Mutating a minibinder against bacterio-opsin activator

The binder covers a surface of strands and loops on bacterio-opsin activator from Haloarculaceae, where nonpolar side chains lie alongside charged ones. The target sequence may represent a single domain of the protein. All structures and binding effects here are computed rather than measured, so they may be mistaken.

Target sequence: MKFLRVRLDPDPAFRHPMHEFIVERDGYGPTELLDWLPNDDVNTMIFRTRGDPAPYRDALSDVASLGAFEVADGPGDRFYTYAEDELSSAERDLFTAMTRVGLVVVTPVVFRTDGCIDGSVVGPATVVQSAVESVPDGVDVEVLEVSPYRTGPLEGGLN

Starting binder, with 79 residues and three helices: MKRLEKKLSKEELEALKEVLREAFEEGDVDVMISVIREILKSRYKELGEYIKAMLKTEEIAYKDPEAFKKIVEEFLKEN

The two are predicted to dock like this:
Amino acid sequence: MKFLRVRLDPDPAFRHPMHEFIVERDGYGPTELLDWLPNDDVNTMIFRTRGDPAPYRDALSDVASLGAFEVADGPGDRFYTYAEDELSSAERDLFTAMTRVGLVVVTPVVFRTDGCIDGSVVGPATVVQSAVESVPDGVDVEVLEVSPYRTGPLEGGLN
Amino acid sequence: MKRLEKKLSKEELEALKEVLREAFEEGDVDVMISVIREILKSRYKELGEYIKAMLKTEEIAYKDPEAFKKIVEEFLKEN
């Protein structure tokens, strides 16, 4: 088993409008993807963001790929967003690369205010390597950390 | 009401439980939550019931570490 942490730097074709929203506006923290459930061509996603929910909610109404969405207040200056999004083929390719069978994606996936995306996965070394190789060409990948993650009979000697 | 269609093979479930066991020994809450999320998706047929269970589990993970340890131990014992 390997743990992998990456920073992704997507071209504009892969950058979601709501990611651009927090990049271009002061007063928002990173958007954290907490959960997702694929359903046909639509991903159901749950996000957490720090900032003013009202302008964020207004911007959501302009995103053509969204079906249903809801914004709910959270503790402090945080809010939660439920969204049903019809991802583009480019966005689906990136999502598929990181959600392969046999990988555990460590939440949150962090959509940074500098336009990068930080994500971590745990899984078999071959599946982890295949995921990195499957990242679309329009997305630059920086490996931030790769380390053994102990499982089964290899414990004790790898950490 | 949306339905969950995720299934785990016996091998996939055992691999997740091994990751969960390692994360439990390391005290790695984020990995433990991530594994539990994947397991819970395979156990619920309805999205609303999964969301309720997962939100409660995440709240406990950050507010009551001893109760969270019991939850993790229960997942490790199942199947």

Each mutant is made from the best design so far, the incumbent, and compared with it. Residues belong to the binder unless identified as the target's.

E59, in helix 3, has no lasting contact with the target. What does E to R at position 59 do?

Predicted binding is about the same, and the incumbent stays. R59 also makes no lasting contact, which probably explains why reversing the charge matters so little.

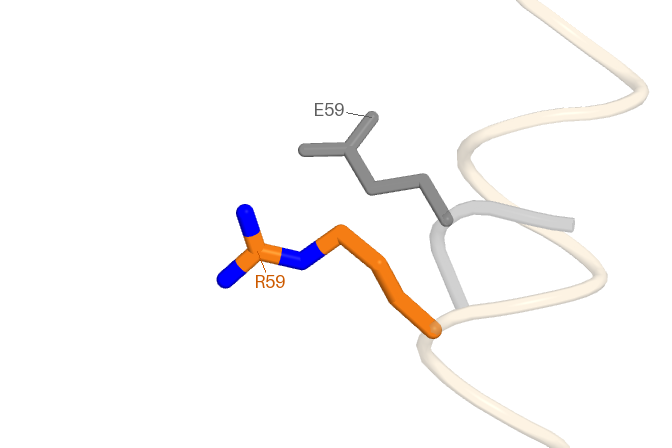
E to R at position 59, with the old side chain gray and the new one orange; target residues, blue in close-ups, are too distant to appear. Here and below, any dashes link polar atoms that lie close in one sampled model; the description keeps to bonds found in a majority of the models.

K2, in a loop, forms a salt bridge with target E84, while I33 in helix 2 has no regular target partner. How does a mutant fare with K to A at position 2 and I to V at position 33?

The predicted effect is neutral, and neither mutation is kept. A2 and V33 do not engage the target, but E18 now rests against target M1 and E58 pairs with target R48. The lost bridge may be dispensable, or these gains may offset it.

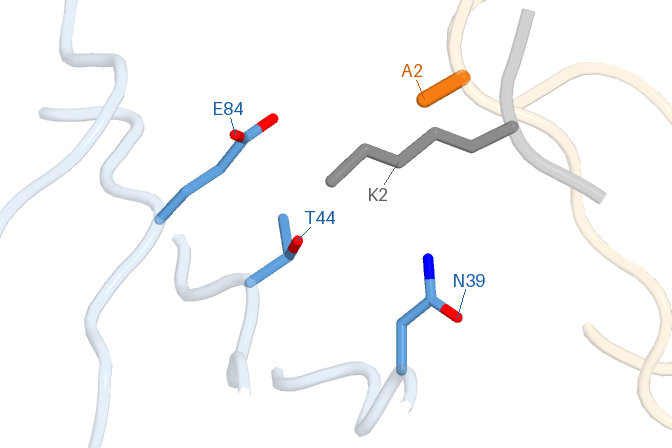
K to A at position 2, near target N39, T44 and E84.

A23, in helix 1, grazes target Y149. What follows from A to Y at position 23?

The mutant is predicted to bind about as well, and the incumbent remains. Its placement on the target is uncertain, so contacts cannot explain the result.

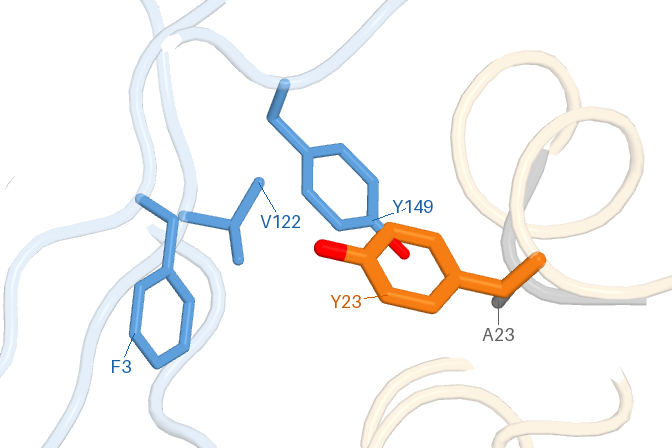
A to Y at position 23, overlaid on the incumbent's pose beside target F3, V122 and Y149.

V31, in helix 2, sits against target V106 and Y149. What is the effect of V to E at position 31?

This mutant is predicted to bind worse and is dropped. No reliable bound arrangement emerges, but burying a charge against nonpolar side chains is likely to be costly.

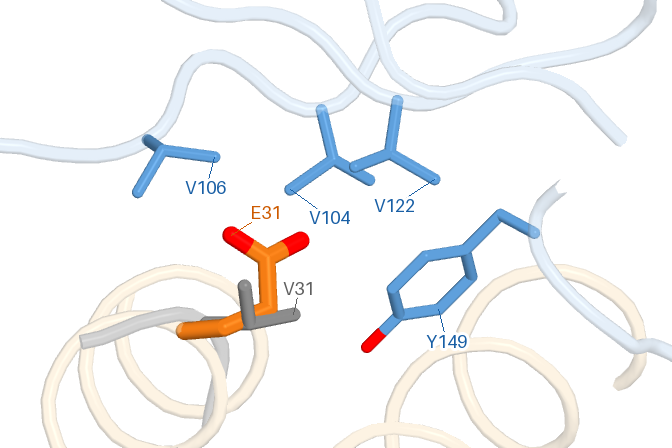
V to E at position 31, overlaid on the incumbent's pose among target V104, V106, V122 and Y149.

With K2 still paired to target E84, what does K to R at position 2 change?

The prediction hardly moves, so lysine stays. R2 keeps the salt bridge and adds a hydrogen bond to target T44. Together with the alanine mutant, this suggests that polar contacts here contribute little.

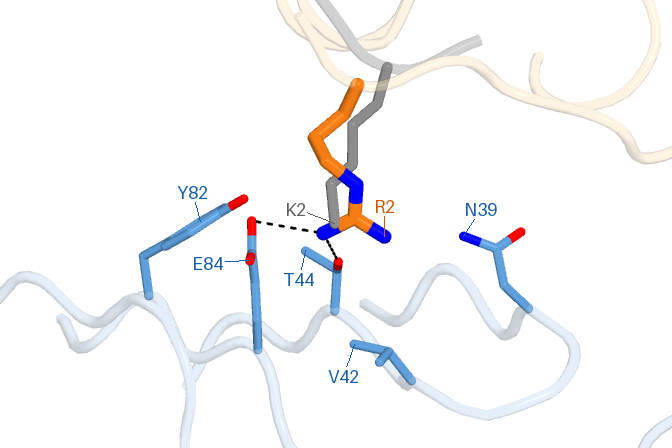
K to R at position 2, with target T44, Y82 and E84.

A15, in helix 1, makes no consistent contact with the target. What happens with A to F at position 15?

The mutant is predicted to bind far better and becomes the incumbent. F15 lies against target M1, G102, L103, V104 and P124. The large ring probably buries a mostly nonpolar patch that alanine is too short to reach.

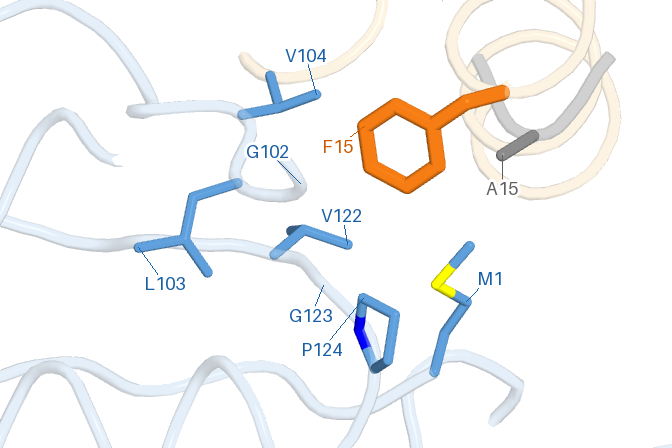
A to F at position 15, among target M1, G102, L103, V104 and P124.

S34, in helix 2, hydrogen-bonds to both the backbone and the side chain of target T107. How does S to A at position 34 turn out?

The predicted effect is negative, and serine stays. A34 only brushes target V104 through T107, and F15 loses contact with target L103. Removing the hydroxyl, and its hydrogen bonds with it, is the likely cause.

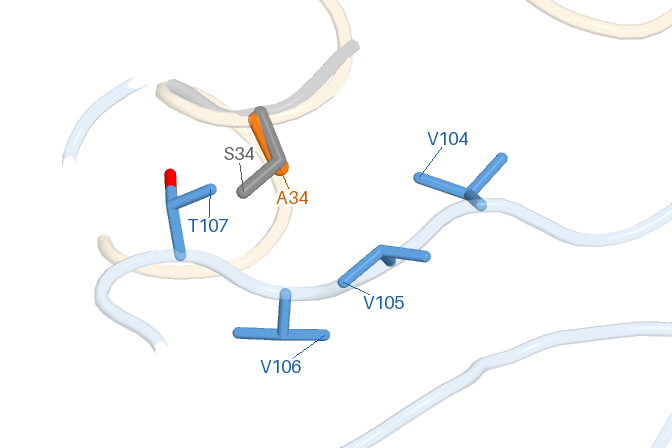
S to A at position 34, beside target V104 through T107.

E22, in helix 1, lies against target Y149 and R150, and S34 bonds to target T107. What comes of E to Q at position 22 together with S to A at position 34?

Predicted binding is worse, and both are discarded. Q22 retains only target Y149, and the serine's hydrogen bonds vanish again. R37 gains contact with target T107, but F15 loses target L103 and V104, and V19 also loses target V104. Since the alanine is unfavorable alone, the glutamine cannot be assigned the blame.

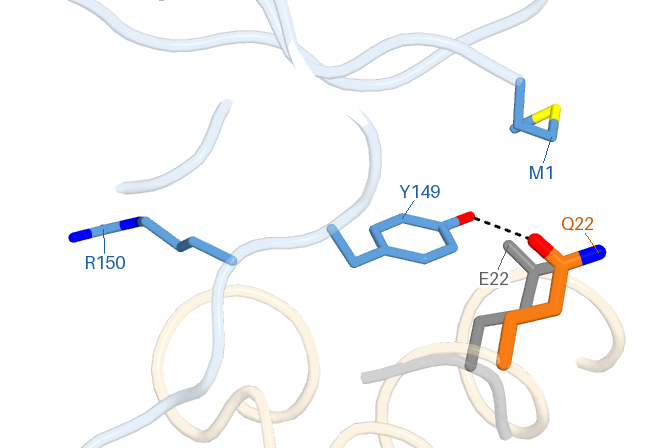
E to Q at position 22, near target M1, Y149 and R150.

What if the same serine, bonded to target T107, undergoes S to L at position 34?

The predicted effect is strongly negative, leaving the incumbent in place. The model finds no dependable way to seat this mutant. Leucine's side chain cannot hydrogen-bond and is probably too bulky so near the target's backbone.

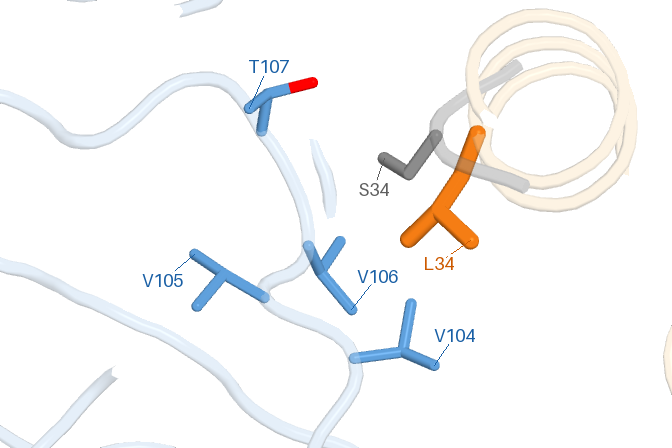
S to L at position 34, with target V104 through T107.

Y50, in helix 3, rests on target D35 and hydrogen-bonds to it. What does Y to R at position 50 bring?

The mutant is predicted to bind worse, so tyrosine remains. R50 forms a salt bridge with target D35 and M54 gains contact with target L34, while K2 loses its bridge to target E84. The new charge pair may be a poor substitute for a ring that both packs and hydrogen-bonds.

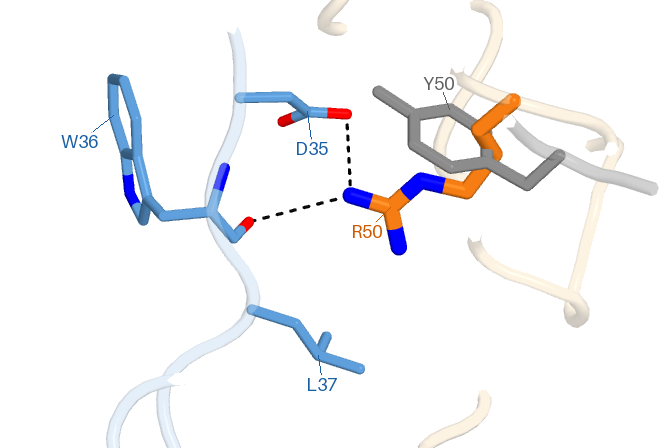
Y to R at position 50, beside target D35, W36 and L37.

In the incumbent, V31 touches target V106, V122 and Y149. How does V to F at position 31 fare?

Far worse binding is predicted, and the mutation is dropped. The bound geometry is uncertain, but the ring plausibly overfills the space. With the glutamate result, this suggests a site suited to a side chain both small and nonpolar.

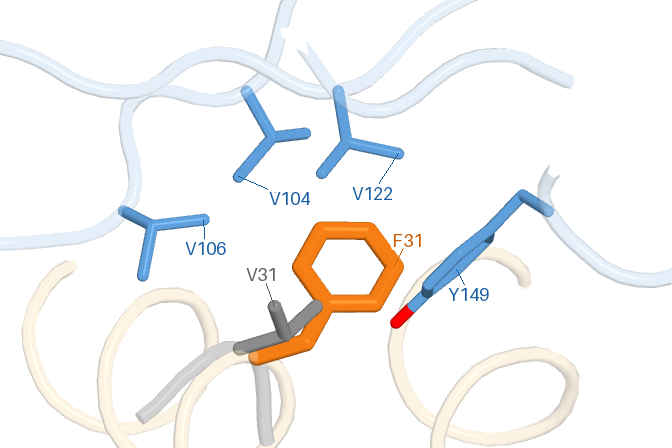
V to F at position 31, among target V104, V106, V122 and Y149.

S34 and Y50 hydrogen-bond to target T107 and D35, respectively. What results from S to N at position 34 plus Y to H at position 50?

The pair is predicted to bind far worse and is not kept. There is no trustworthy placement from which to read contacts. Both replacements can hydrogen-bond, but perhaps with unsuitable reach, and their separate effects are unknown.

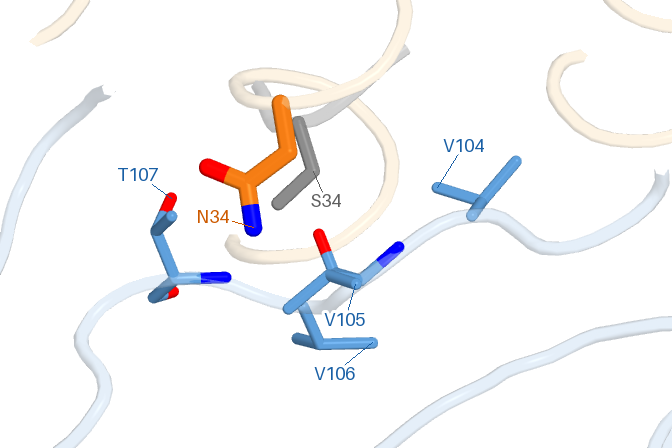
S to N at position 34, overlaid on the incumbent's pose beside target V104 through T107.

D30, in helix 2, lightly touches target V106 and T107, while Y62 in helix 3 has no stable target contact. What happens with D to N at position 30 and Y to R at position 62?

The predicted effect is large and positive, and both enter the incumbent. N30 skims target V106, T107 and P108, and R62 sits near target R48, a normally unfavorable meeting of like charges. Elsewhere, Y50 gains packing with target L37, I51 with target Y82 and M54 with target I46, while L4 loses its packing with target L37. Helix 3 may settle more snugly, but the mutated residues' own contacts do not explain the gain, and neither can be credited alone.

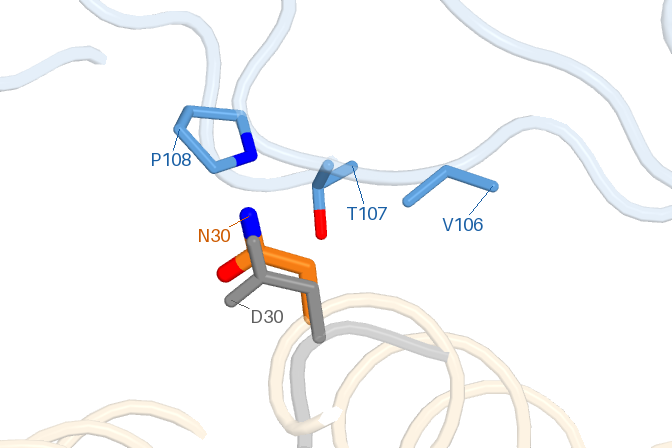
D to N at position 30, near target V106, T107 and P108.

E26, in helix 1, lacks a persistent target partner. What is the effect of E to R at position 26?

This mutant is predicted to bind better and takes over as incumbent. R26 hydrogen-bonds to the backbone of target P148 and lies against target Y149. R37 also gains a salt bridge with target D35, packing with target W36 and a hydrogen bond to the backbone of target V105. Arginine probably helps because it is long and can donate a hydrogen bond to a backbone carbonyl, which glutamate cannot.

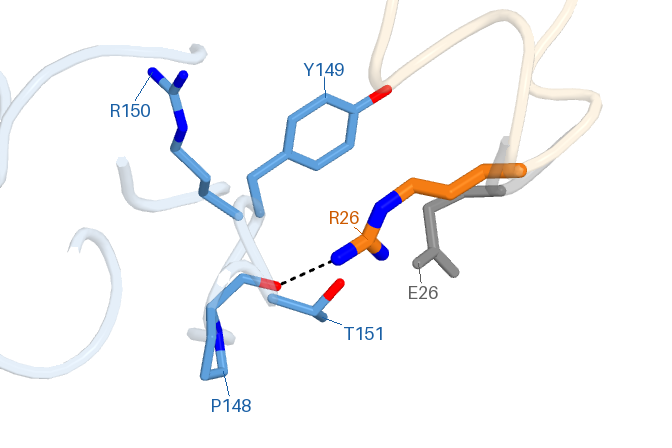
E to R at position 26, beside target P148 through T151.

I51, in helix 3, nestles against target I46 and Y82. What does I to T at position 51 do?

Its predicted effect is negative, and isoleucine stays. T51 keeps target I46 but loses target Y82, and R37 loses its packing with target D35 and W36 along with its salt bridge. The smaller, more polar threonine likely covers this hydrophobic patch less well.

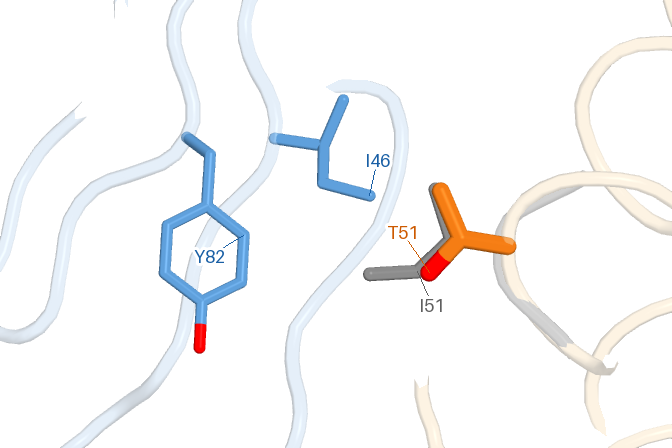
I to T at position 51, with target I46 and Y82.

L16, in helix 1, makes only glancing contact with target V104. How does L to T at position 16 turn out?

The mutant is predicted to bind worse and is set aside. T16 has no lasting target contact, and F15 loses target L103 and G123, although L47 gains target L37. Leucine may act indirectly, supporting the helix that positions F15.

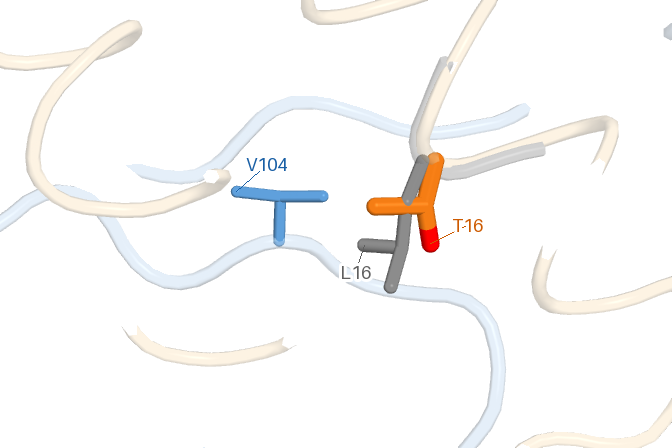
L to T at position 16, near target V104.

E12, in helix 1, rests against target V101, and E58 in helix 3 forms a salt bridge with target R48. What follows from E to I at position 12 with E to Q at position 58?

The predicted effect is negative, so both glutamates stay. I12 has no consistent target contact, and Q58 merely grazes target L34 and T107. L47 gains target L37, and R62 is no longer close to target R48. Losing the salt bridge is a plausible cause, but either mutation could be responsible.

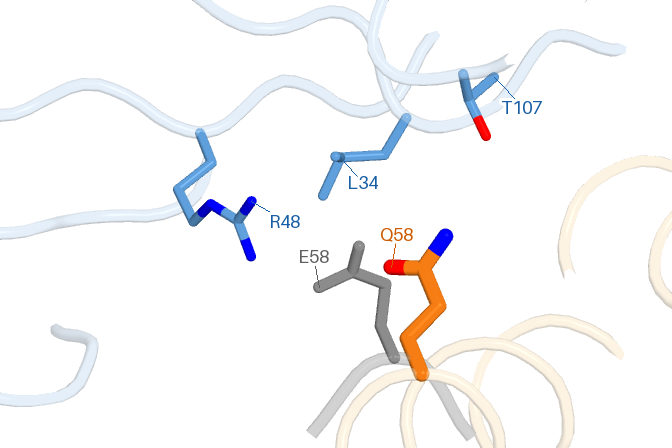
E to Q at position 58, with target L34, R48 and T107.

L4, in a loop, now just brushes target L37. What does L to M at position 4 change?

Predicted binding is essentially unchanged, and the incumbent stands. M4 packs against target L37, but the added contact apparently counts for little.

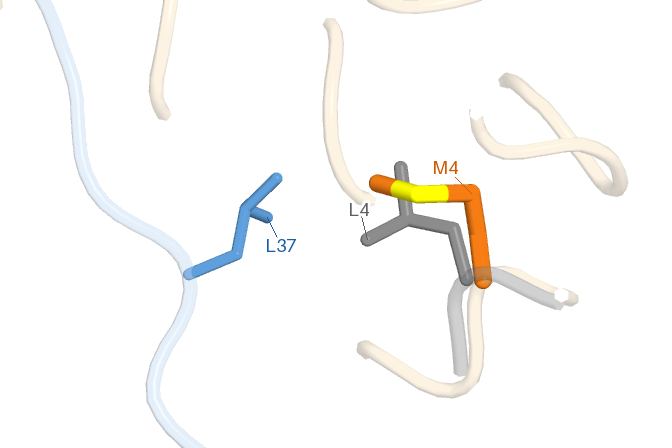
L to M at position 4, beside target L37.

The best design overall carries A to F at position 15, E to R at position 26, D to N at position 30 and Y to R at position 62. It is predicted to bind far better than the starting binder, and its interface is modelled with confidence.

Final sequence: MKRLEKKLSKEELEFLKEVLREAFERGDVNVMISVIREILKSRYKELGEYIKAMLKTEEIARKDPEAFKKIVEEFLKEN

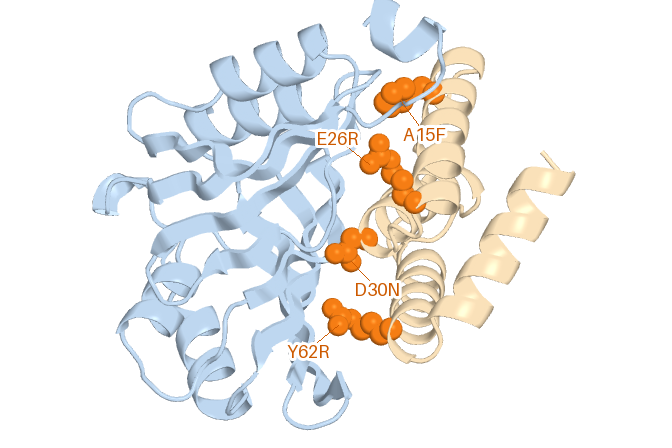
The whole final complex, with the target pale blue, the binder pale orange and the side chains that differ from the start as orange spheres.

On helix 1, the predictions favor a large nonpolar ring at position 15 for the patch around target V104 and P124, with leucine beside it at 16 and arginine at 26 reaching the backbone of target P148. On helix 2, they favor a compact valine at 31 and a serine at 34 whose small hydroxyl side chain bonds to target T107. On helix 3, they favor tyrosine at 50 against target D35 and a hydrophobic isoleucine at 51 against target I46 and Y82. N30 and R62 are supported only as a pair, as is keeping E12 and E58.

The predictions disfavor an acidic or bulky residue at 31, removing the hydroxyl or adding bulk at 34, arginine at 50, and threonine at 16 or 51. They are largely indifferent to the mutations tried at 2, 4, 23, 33 and 59.